# Binder mutations at a strand edge of Arabidopsis HCS1

An exposed β-strand edge beside a nonpolar patch poses a double problem: a binder must satisfy backbone hydrogen bonds while covering hydrophobic surface rimmed by arginines. Here that site belongs to chloroplastic biotin–protein ligase 1 (HCS1) of Arabidopsis thaliana, and the partner is an 86-residue minibinder. All structures and binding outcomes below are computed, not measured.

Target sequence: AMESDASCSLVLCGKSSVETEVAKGLKNKNSLKLPDNTKVSLILESEAKNLVKDDDNSFNLSLFMNSIITHRFGRFLIWSPRLSSTHDVVSHNFSELPVGSVCVTDIQFKGRGRTKNVWESPKGCLMYSFTLEMEDGRVVPLIQYVVSLAVTEAVKDVCDKKGLPYIDVKIKWPNDLYVNGLKVGGILCTSTYRSKKFNVSVGVGLNVDNGQPTTCLNAVLKGMAPESNLLKREEILGAFFHKFEKFFDLFMDQGFKSLEELYYRTWLHSEQRVIVEDKVEDQVVQNVVTIQGLTSSGYLLAVGDDNQMYELHPDGNSFDFFKGLVRRKI

Starting binder: MTIKITFKIEAMKMEIEIEITVSDPEEAAEIFRWLLELAEEFGADEVEIEVRVEENGKTYKFTVKVSDPEEALRILEEIIKLIKEL

Predicted complex (target, then binder):
Amino acid sequence: AMESDASCSLVLCGKSSVETEVAKGLKNKNSLKLPDNTKVSLILESEAKNLVKDDDNSFNLSLFMNSIITHRFGRFLIWSPRLSSTHDVVSHNFSELPVGSVCVTDIQFKGRGRTKNVWESPKGCLMYSFTLEMEDGRVVPLIQYVVSLAVTEAVKDVCDKKGLPYIDVKIKWPNDLYVNGLKVGGILCTSTYRSKKFNVSVGVGLNVDNGQPTTCLNAVLKGMAPESNLLKREEILGAFFHKFEKFFDLFMDQGFKSLEELYYRTWLHSEQRVIVEDKVEDQVVQNVVTIQGLTSSGYLLAVGDDNQMYELHPDGNSFDFFKGLVRRKI
Amino acid sequence: MTIKITFKIEAMKMEIEIEITVSDPEEAAEIFRWLLELAEEFGADEVEIEVRVEENGKTYKFTVKVSDPEEALRILEEIIKLIKEL
């Protein structure tokens, strides 16, 4: 069988000489692997002249690296023009990569070489994945909220610095990003526990300059300020790591409480009334509750007409947020 | 004796997997207690724990998939009892 003969080129780029030496070591050992026995070729950024095109839709490695001011996150970059999954790159090679390494691609697809249903994202979408470590398992799921906050604040920061109008990116619990009622992004986190640490891999997709499948940030911006400069994926990603590193430090030091006020300013659900279905004596009963925020566990906190507080959970079978909520009395 | 414990949980659409190997049923009991406490802290609706035991060239596999912590603990205690009898 020939289904495992796929190949992939990964360009390695470091912010400083420390990260560049790591890249050289990885290349010399050919240390990175992908699922399904995909053959991996590692290329240093200094060697990638033939792969780096003067193409305004390709991710600009030097533009991104010049923007990085962080001490930990985003200082080691892995790029490929096409990948099946940026998340697989960083999660499968977690122990080989510096913590905080980021993988970016221009086009992400699903499937293998022998499948007939290969999907490709359009160019212009910011598709990236990066790593972090946490020791306290109790707060691991809350990292998703820190990431989504950092995305929304990065967009605000870039727009502000470029003199652009505010793009109101909202967070839809638990891991989606919206503008004007349309999805513009999503976050996927996974974790494994090894050597007394939670290894966390974070994937983010953000519609910056793509027109499909819904809308993108630059389409919204053109509607607001037609002659303005547009947003670049590299600028957003640089701002993301600046915001994320600050928020992550606050989160790890003081808990999610330290970020809650800012989070609720960007949250789609403030005082939202929703209908929750309960089963009473084999009948479905609909009740109205008002969303108040997040519980300490990270689920939705709501109040009913009885003034009692409830925790709302997905029922696991619904793909409609409002239809699938299950009420627990606190 | 080799006891491999795999714990899988989903909390707020985040997948978390813990895999721990111990050689002693009493250590396994402590790991089970820790995993159930973690599931409680995540506010998880359901947990899945797989226990794989290798002893004297034989492999035994137990799976616990429940939403009730009291039932989970009872089942895991029975599993510990069975492991000690191997």

Initially, the binder's strand 2 pairs with target Ser191 and Tyr193, the preceding loop lies against target Pro141 and Pro174, and helix 1 covers target Gly137 and Arg138. All mutations are in the binder. Each mutant is compared with its parent, the best design up to that point.

## Met12→Tyr/Lys13→His

Predicted affinity is about the same with these loop mutations. Tyr12 keeps the methionine's contacts, reaches target Tyr145, Trp173 and Pro174, and hydrogen-bonds to the backbone of target Ser297. His13 adds a hydrogen bond to target Asn175. The wider footprint brings no evident benefit, and the parent stays.

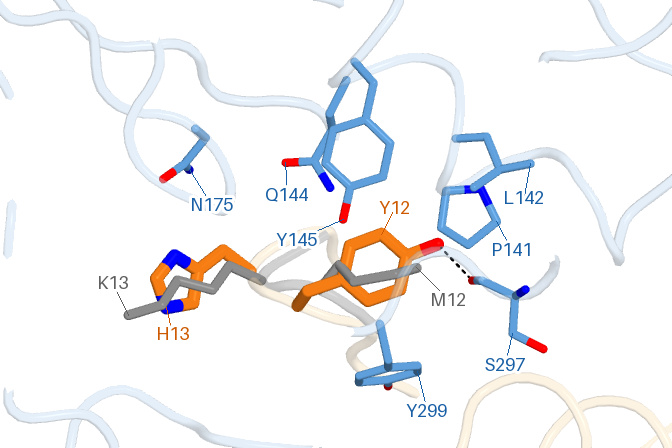
Met12→Tyr/Lys13→His near target Pro141, Tyr145, Asn175 and Ser297, with old side chains gray, new ones orange and target residues blue. In every panel, a dashed line is a polar contact in that particular model; a bond that most other predictions lack is treated as absent in the text.

## Ala28→Leu/Glu41→Gln/Val64→Ile

This mutant outperforms the parent in silico and replaces it. In helix 1, Glu41 rests against target Arg138; Gln41 also hydrogen-bonds to that residue's backbone, plausibly because an amide can donate where a carboxylate cannot. Binder Glu19 gains backbone pairing with target Tyr193. Positions 28 (helix 1) and 64 (strand 4) make no lasting target contact, but the gain cannot be assigned to any one mutation.

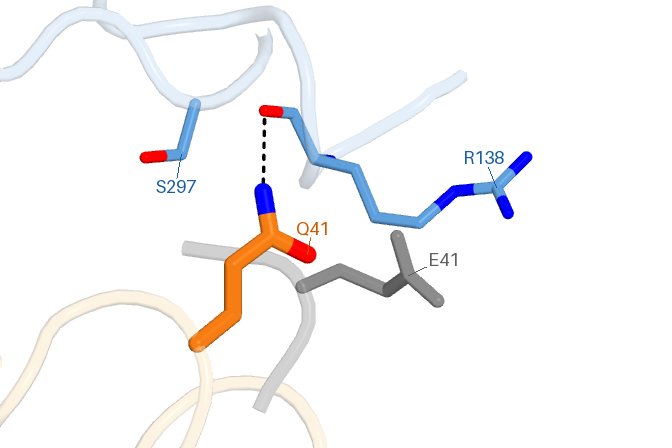
Glu41→Gln beside target Arg138 and Ser297.

## Ile18→Leu/Gln41→Lys

The pair is computed to be strongly unfavorable and is dropped. In the parent, Ile18 on strand 2 touches target Tyr193 and Phe198, while Gln41 bonds to the backbone of target Arg138. The mutant cannot be placed reliably on the target, so contacts cannot show which mutation is responsible.

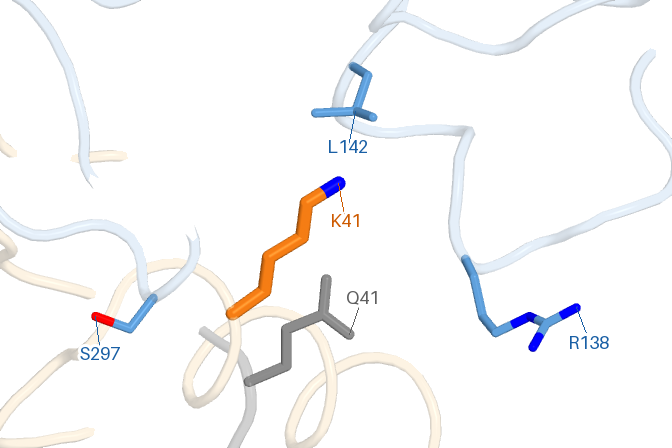
Gln41→Lys with target Arg138, Leu142 and Ser297.

## Glu15→Gln

Predicted affinity is far lower with this strand 2 mutation, so Glu15 stays. Gln15 keeps the backbone pairing with target Ser191 and extends it to Cys189. Elsewhere, binder Ala11 loses target Pro141, binder Met14 loses target Ser191, and binder Glu19 loses its salt bridge to target Arg194. The strand may sit differently, though the contacts do not reveal why.

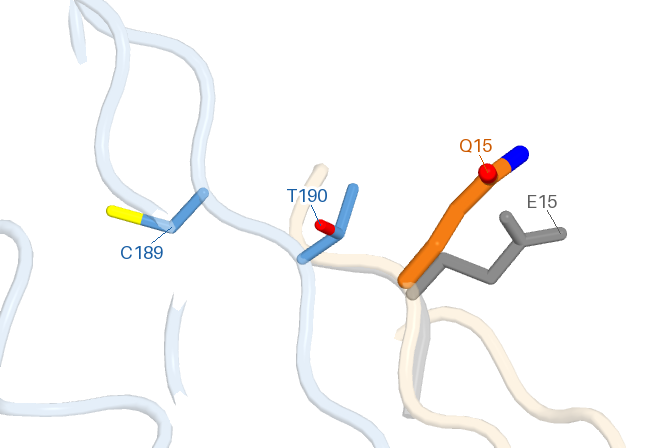
Glu15→Gln next to target Cys189 and Thr190.

## Glu40→Leu/Gln41→Lys

These helix 1 mutations are computed to be roughly neutral and are not kept. Position 40 has no stable target contact in either form. Lys41 still lies against target Arg138, losing the hydrogen bond there while its own backbone bonds to target Ser297. Lysine thus seems tolerable, which points to Ile18→Leu as the likelier cause of that earlier pair's drop.

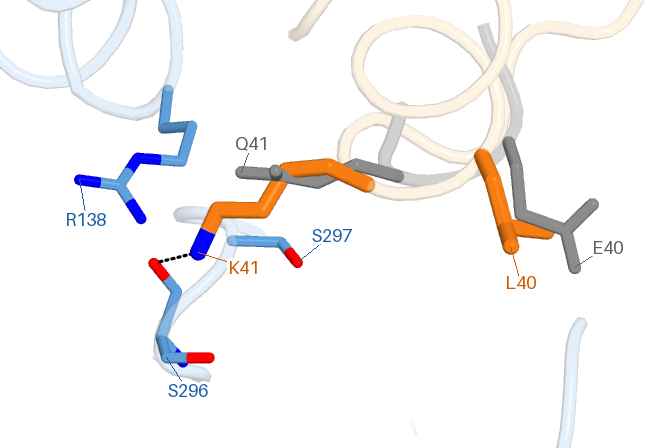
Glu40→Leu/Gln41→Lys near target Arg138, Ser296 and Ser297.

## Trp34→Glu/Gln41→Lys

In silico, this mutant underperforms by a wide margin and is discarded. Trp34 on helix 1 meets target Tyr193 and Phe198 in the parent, whereas neither Glu34 nor Lys41 holds a target contact. Binder Ile18 also loses target Phe198, and binder Glu19 unpairs from target Tyr193. A carboxylate is probably a poor cover for these aromatic rings, although its effect is not isolated.

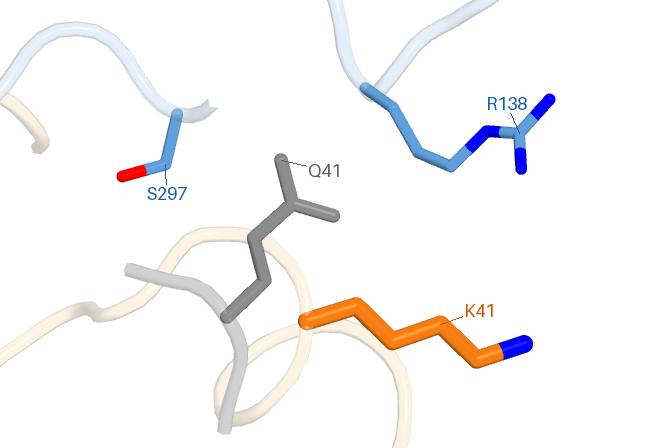
Gln41→Lys alongside target Arg138 and Ser297.

## Ile16→Phe/Gln41→Lys

Together these mutations are expected to reduce affinity sharply, and the parent stands. Ile16 on strand 2 fits among target Pro141, Ser191 and Phe198. Phe16 touches target Val140 and Pro141 instead, and binder Met14 loses target Thr190 and Ser191. Lys41 meets target Arg138 without a hydrogen bond. The phenyl ring may be too bulky here, though lysine could contribute.

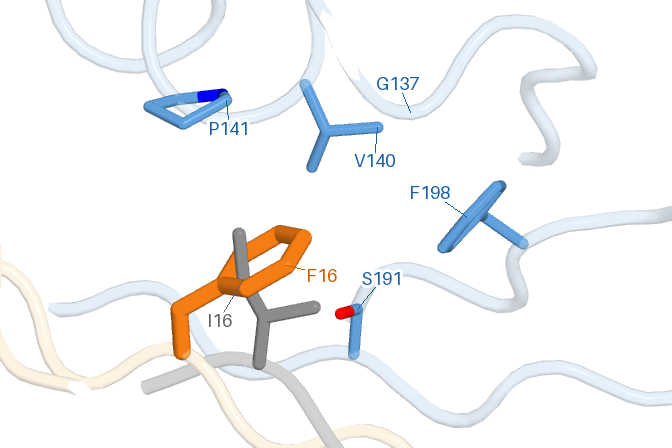
Ile16→Phe among target Val140, Pro141, Ser191 and Phe198.

## Gln41→Tyr

Predicted affinity is higher with tyrosine, and this mutant becomes the parent. Tyr41 gives up the hydrogen bond to target Arg138 but lies against both that residue and target Ser297. Binder Phe42 gains target Gly137 and Ser297, and binder Ile16 gains target Val140. As the only change, the tyrosine earns the credit, probably because its broad ring spans the target's helix and nearby loop.

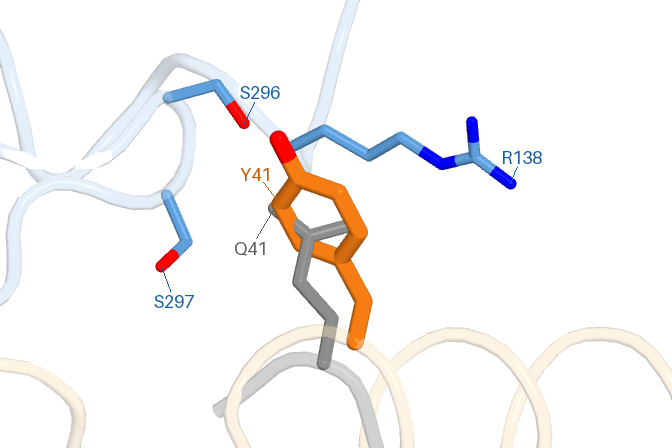
Gln41→Tyr with target Arg138, Ser296 and Ser297.

## Thr6→Arg/Tyr41→Trp/Arg52→Glu/Leu82→Arg

This combination is expected to enhance affinity slightly, and all four mutations carry forward. Trp41 retains the tyrosine's contacts, adds target Ser296 and restores the hydrogen bond to the backbone of target Arg138, while binder Phe42 loses target Ser297. Positions 6 (strand 1), 52 (strand 3) and 82 (helix 2) stay off the interface. An indole offers both a flat face and a donor, making Trp41 a plausible but unproven source of the gain.

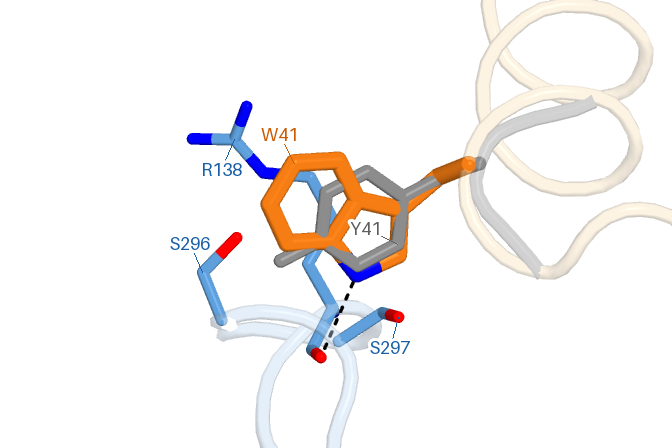
Tyr41→Trp beside target Arg138, Ser296 and Ser297.

## Met1→Ser/Arg6→Thr/Ile18→Val

The mutant roughly matches the parent in silico and is not adopted. The N-terminal residue and position 6 make no persistent target contact. Val18 keeps target Tyr193 but no longer reaches Phe198. Valine, like isoleucine and unlike leucine, is β-branched and suits strands, which may explain the contrast with the Leu18 mutant; neither change is tested alone.

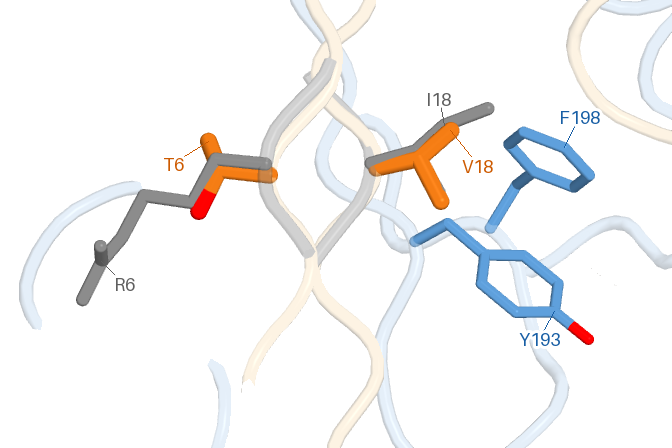
Ile18→Val and Arg6→Thr, with target Tyr193 and Phe198.

## Glu19→Asp

Shortening this strand 2 side chain leaves predicted affinity essentially unchanged, and Glu19 remains. Asp19 preserves both the backbone pairing with target Tyr193 and the salt bridge to target Arg194, whose flexible side chain presumably accommodates either length.

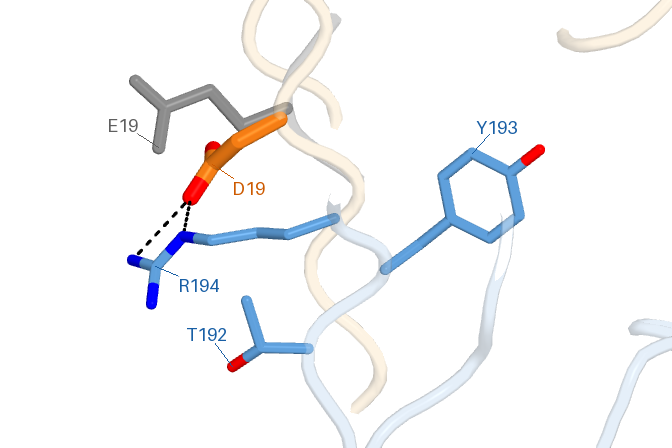
Glu19→Asp near target Thr192, Tyr193 and Arg194.

## Met1→Ser/Arg6→Thr/Glu52→Arg

These mutations are computed to be about neutral, so the parent is retained. None of the positions engages the target steadily, before or after. Since 6 and 52 revert without evident cost, the earlier slight gain more likely comes from Trp41 or Arg82.

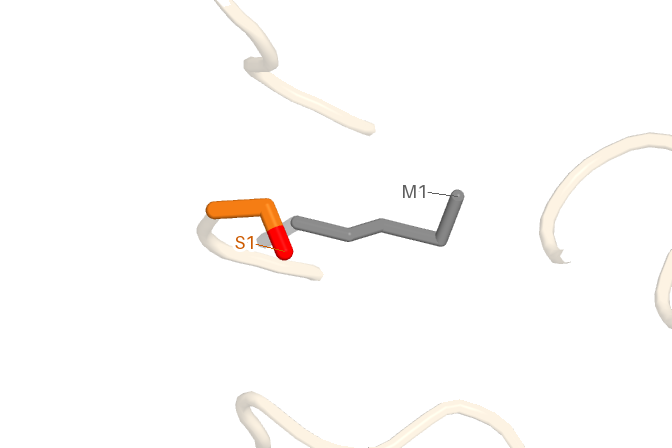
Met1→Ser, with no target residue close enough to draw.

## Thr21→Glu

Little change in affinity is expected from this mutation, and Thr21 is kept. The position lies on strand 2 beyond the paired stretch, where neither side chain finds a regular partner on the target.

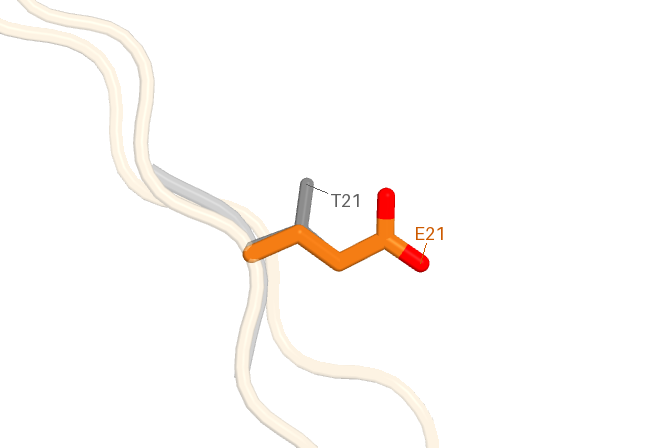
Thr21→Glu, with no target residue within drawing range.

## Glu15→Gly

Glycine performs on a par with the parent in silico and is not carried forward. Backbone pairing with target Ser191 survives removal of the side chain. The negative charge therefore appears dispensable, and its loss alone cannot account for the large penalty with Gln15, which remains unexplained.

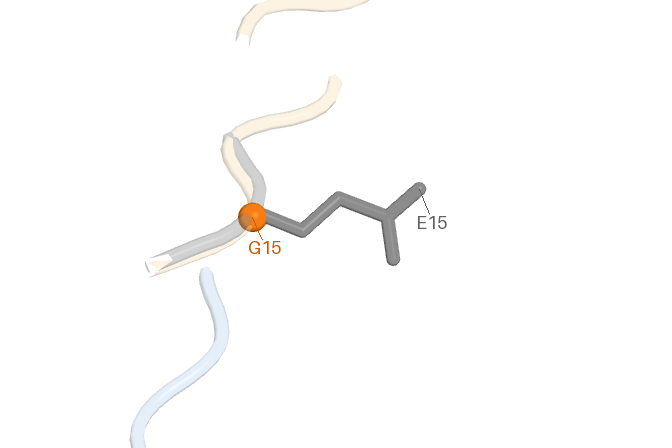
Glu15→Gly, with no target residue near enough to be shown.

## The resulting design

The best design overall is the Thr6→Arg/Tyr41→Trp/Arg52→Glu/Leu82→Arg mutant, which also inherits Leu28 and Ile64. Its predicted affinity is far higher than that of the starting binder, and its interface is modelled with confidence.

Final binder: MTIKIRFKIEAMKMEIEIEITVSDPEELAEIFRWLLELAEWFGADEVEIEVEVEENGKTYKFTIKVSDPEEALRILEEIIKRIKEL

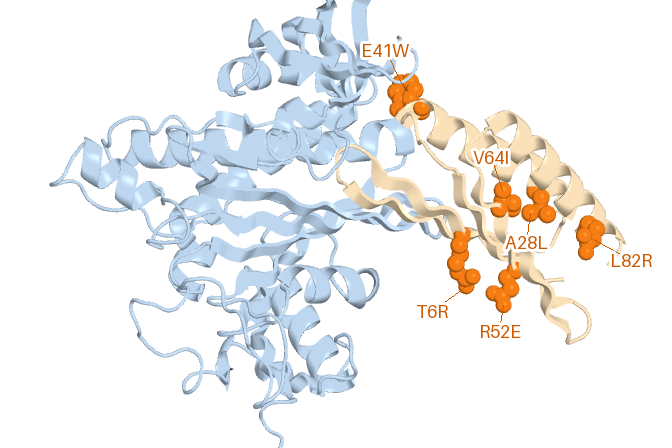
The final complex, with the target pale blue, the binder pale orange and side chains that differ from the start as orange spheres.

## What this target wants from a binder

The predictions favor a strand whose backbone pairs with target Ser191 and Tyr193 through binder positions 15, 17 and 19. Position 15 accepts glutamate or glycine, and either acidic residue at 19 reaches target Arg194. Nonpolar binder residues Ala11, Met12, Met14 and Ile16 cover the patch around target Pro141, while Trp34 and a β-branched residue at 18 meet the target's Tyr193 and Phe198 surface.

On helix 1, Leu38 and Phe42 cover target Gly137 and Arg138, and the clearest computed gain comes from an aromatic residue at 41 spanning target Arg138 and Ser297.

The predictions disfavor glutamine at binder position 15. They also argue against Phe16, Leu18 and Glu34, although each is seen only alongside Lys41. Extra contacts from the loop at 12 and 13 bring no predicted benefit, so the favored design preserves the strand's close nonpolar fit and places tyrosine or tryptophan at 41.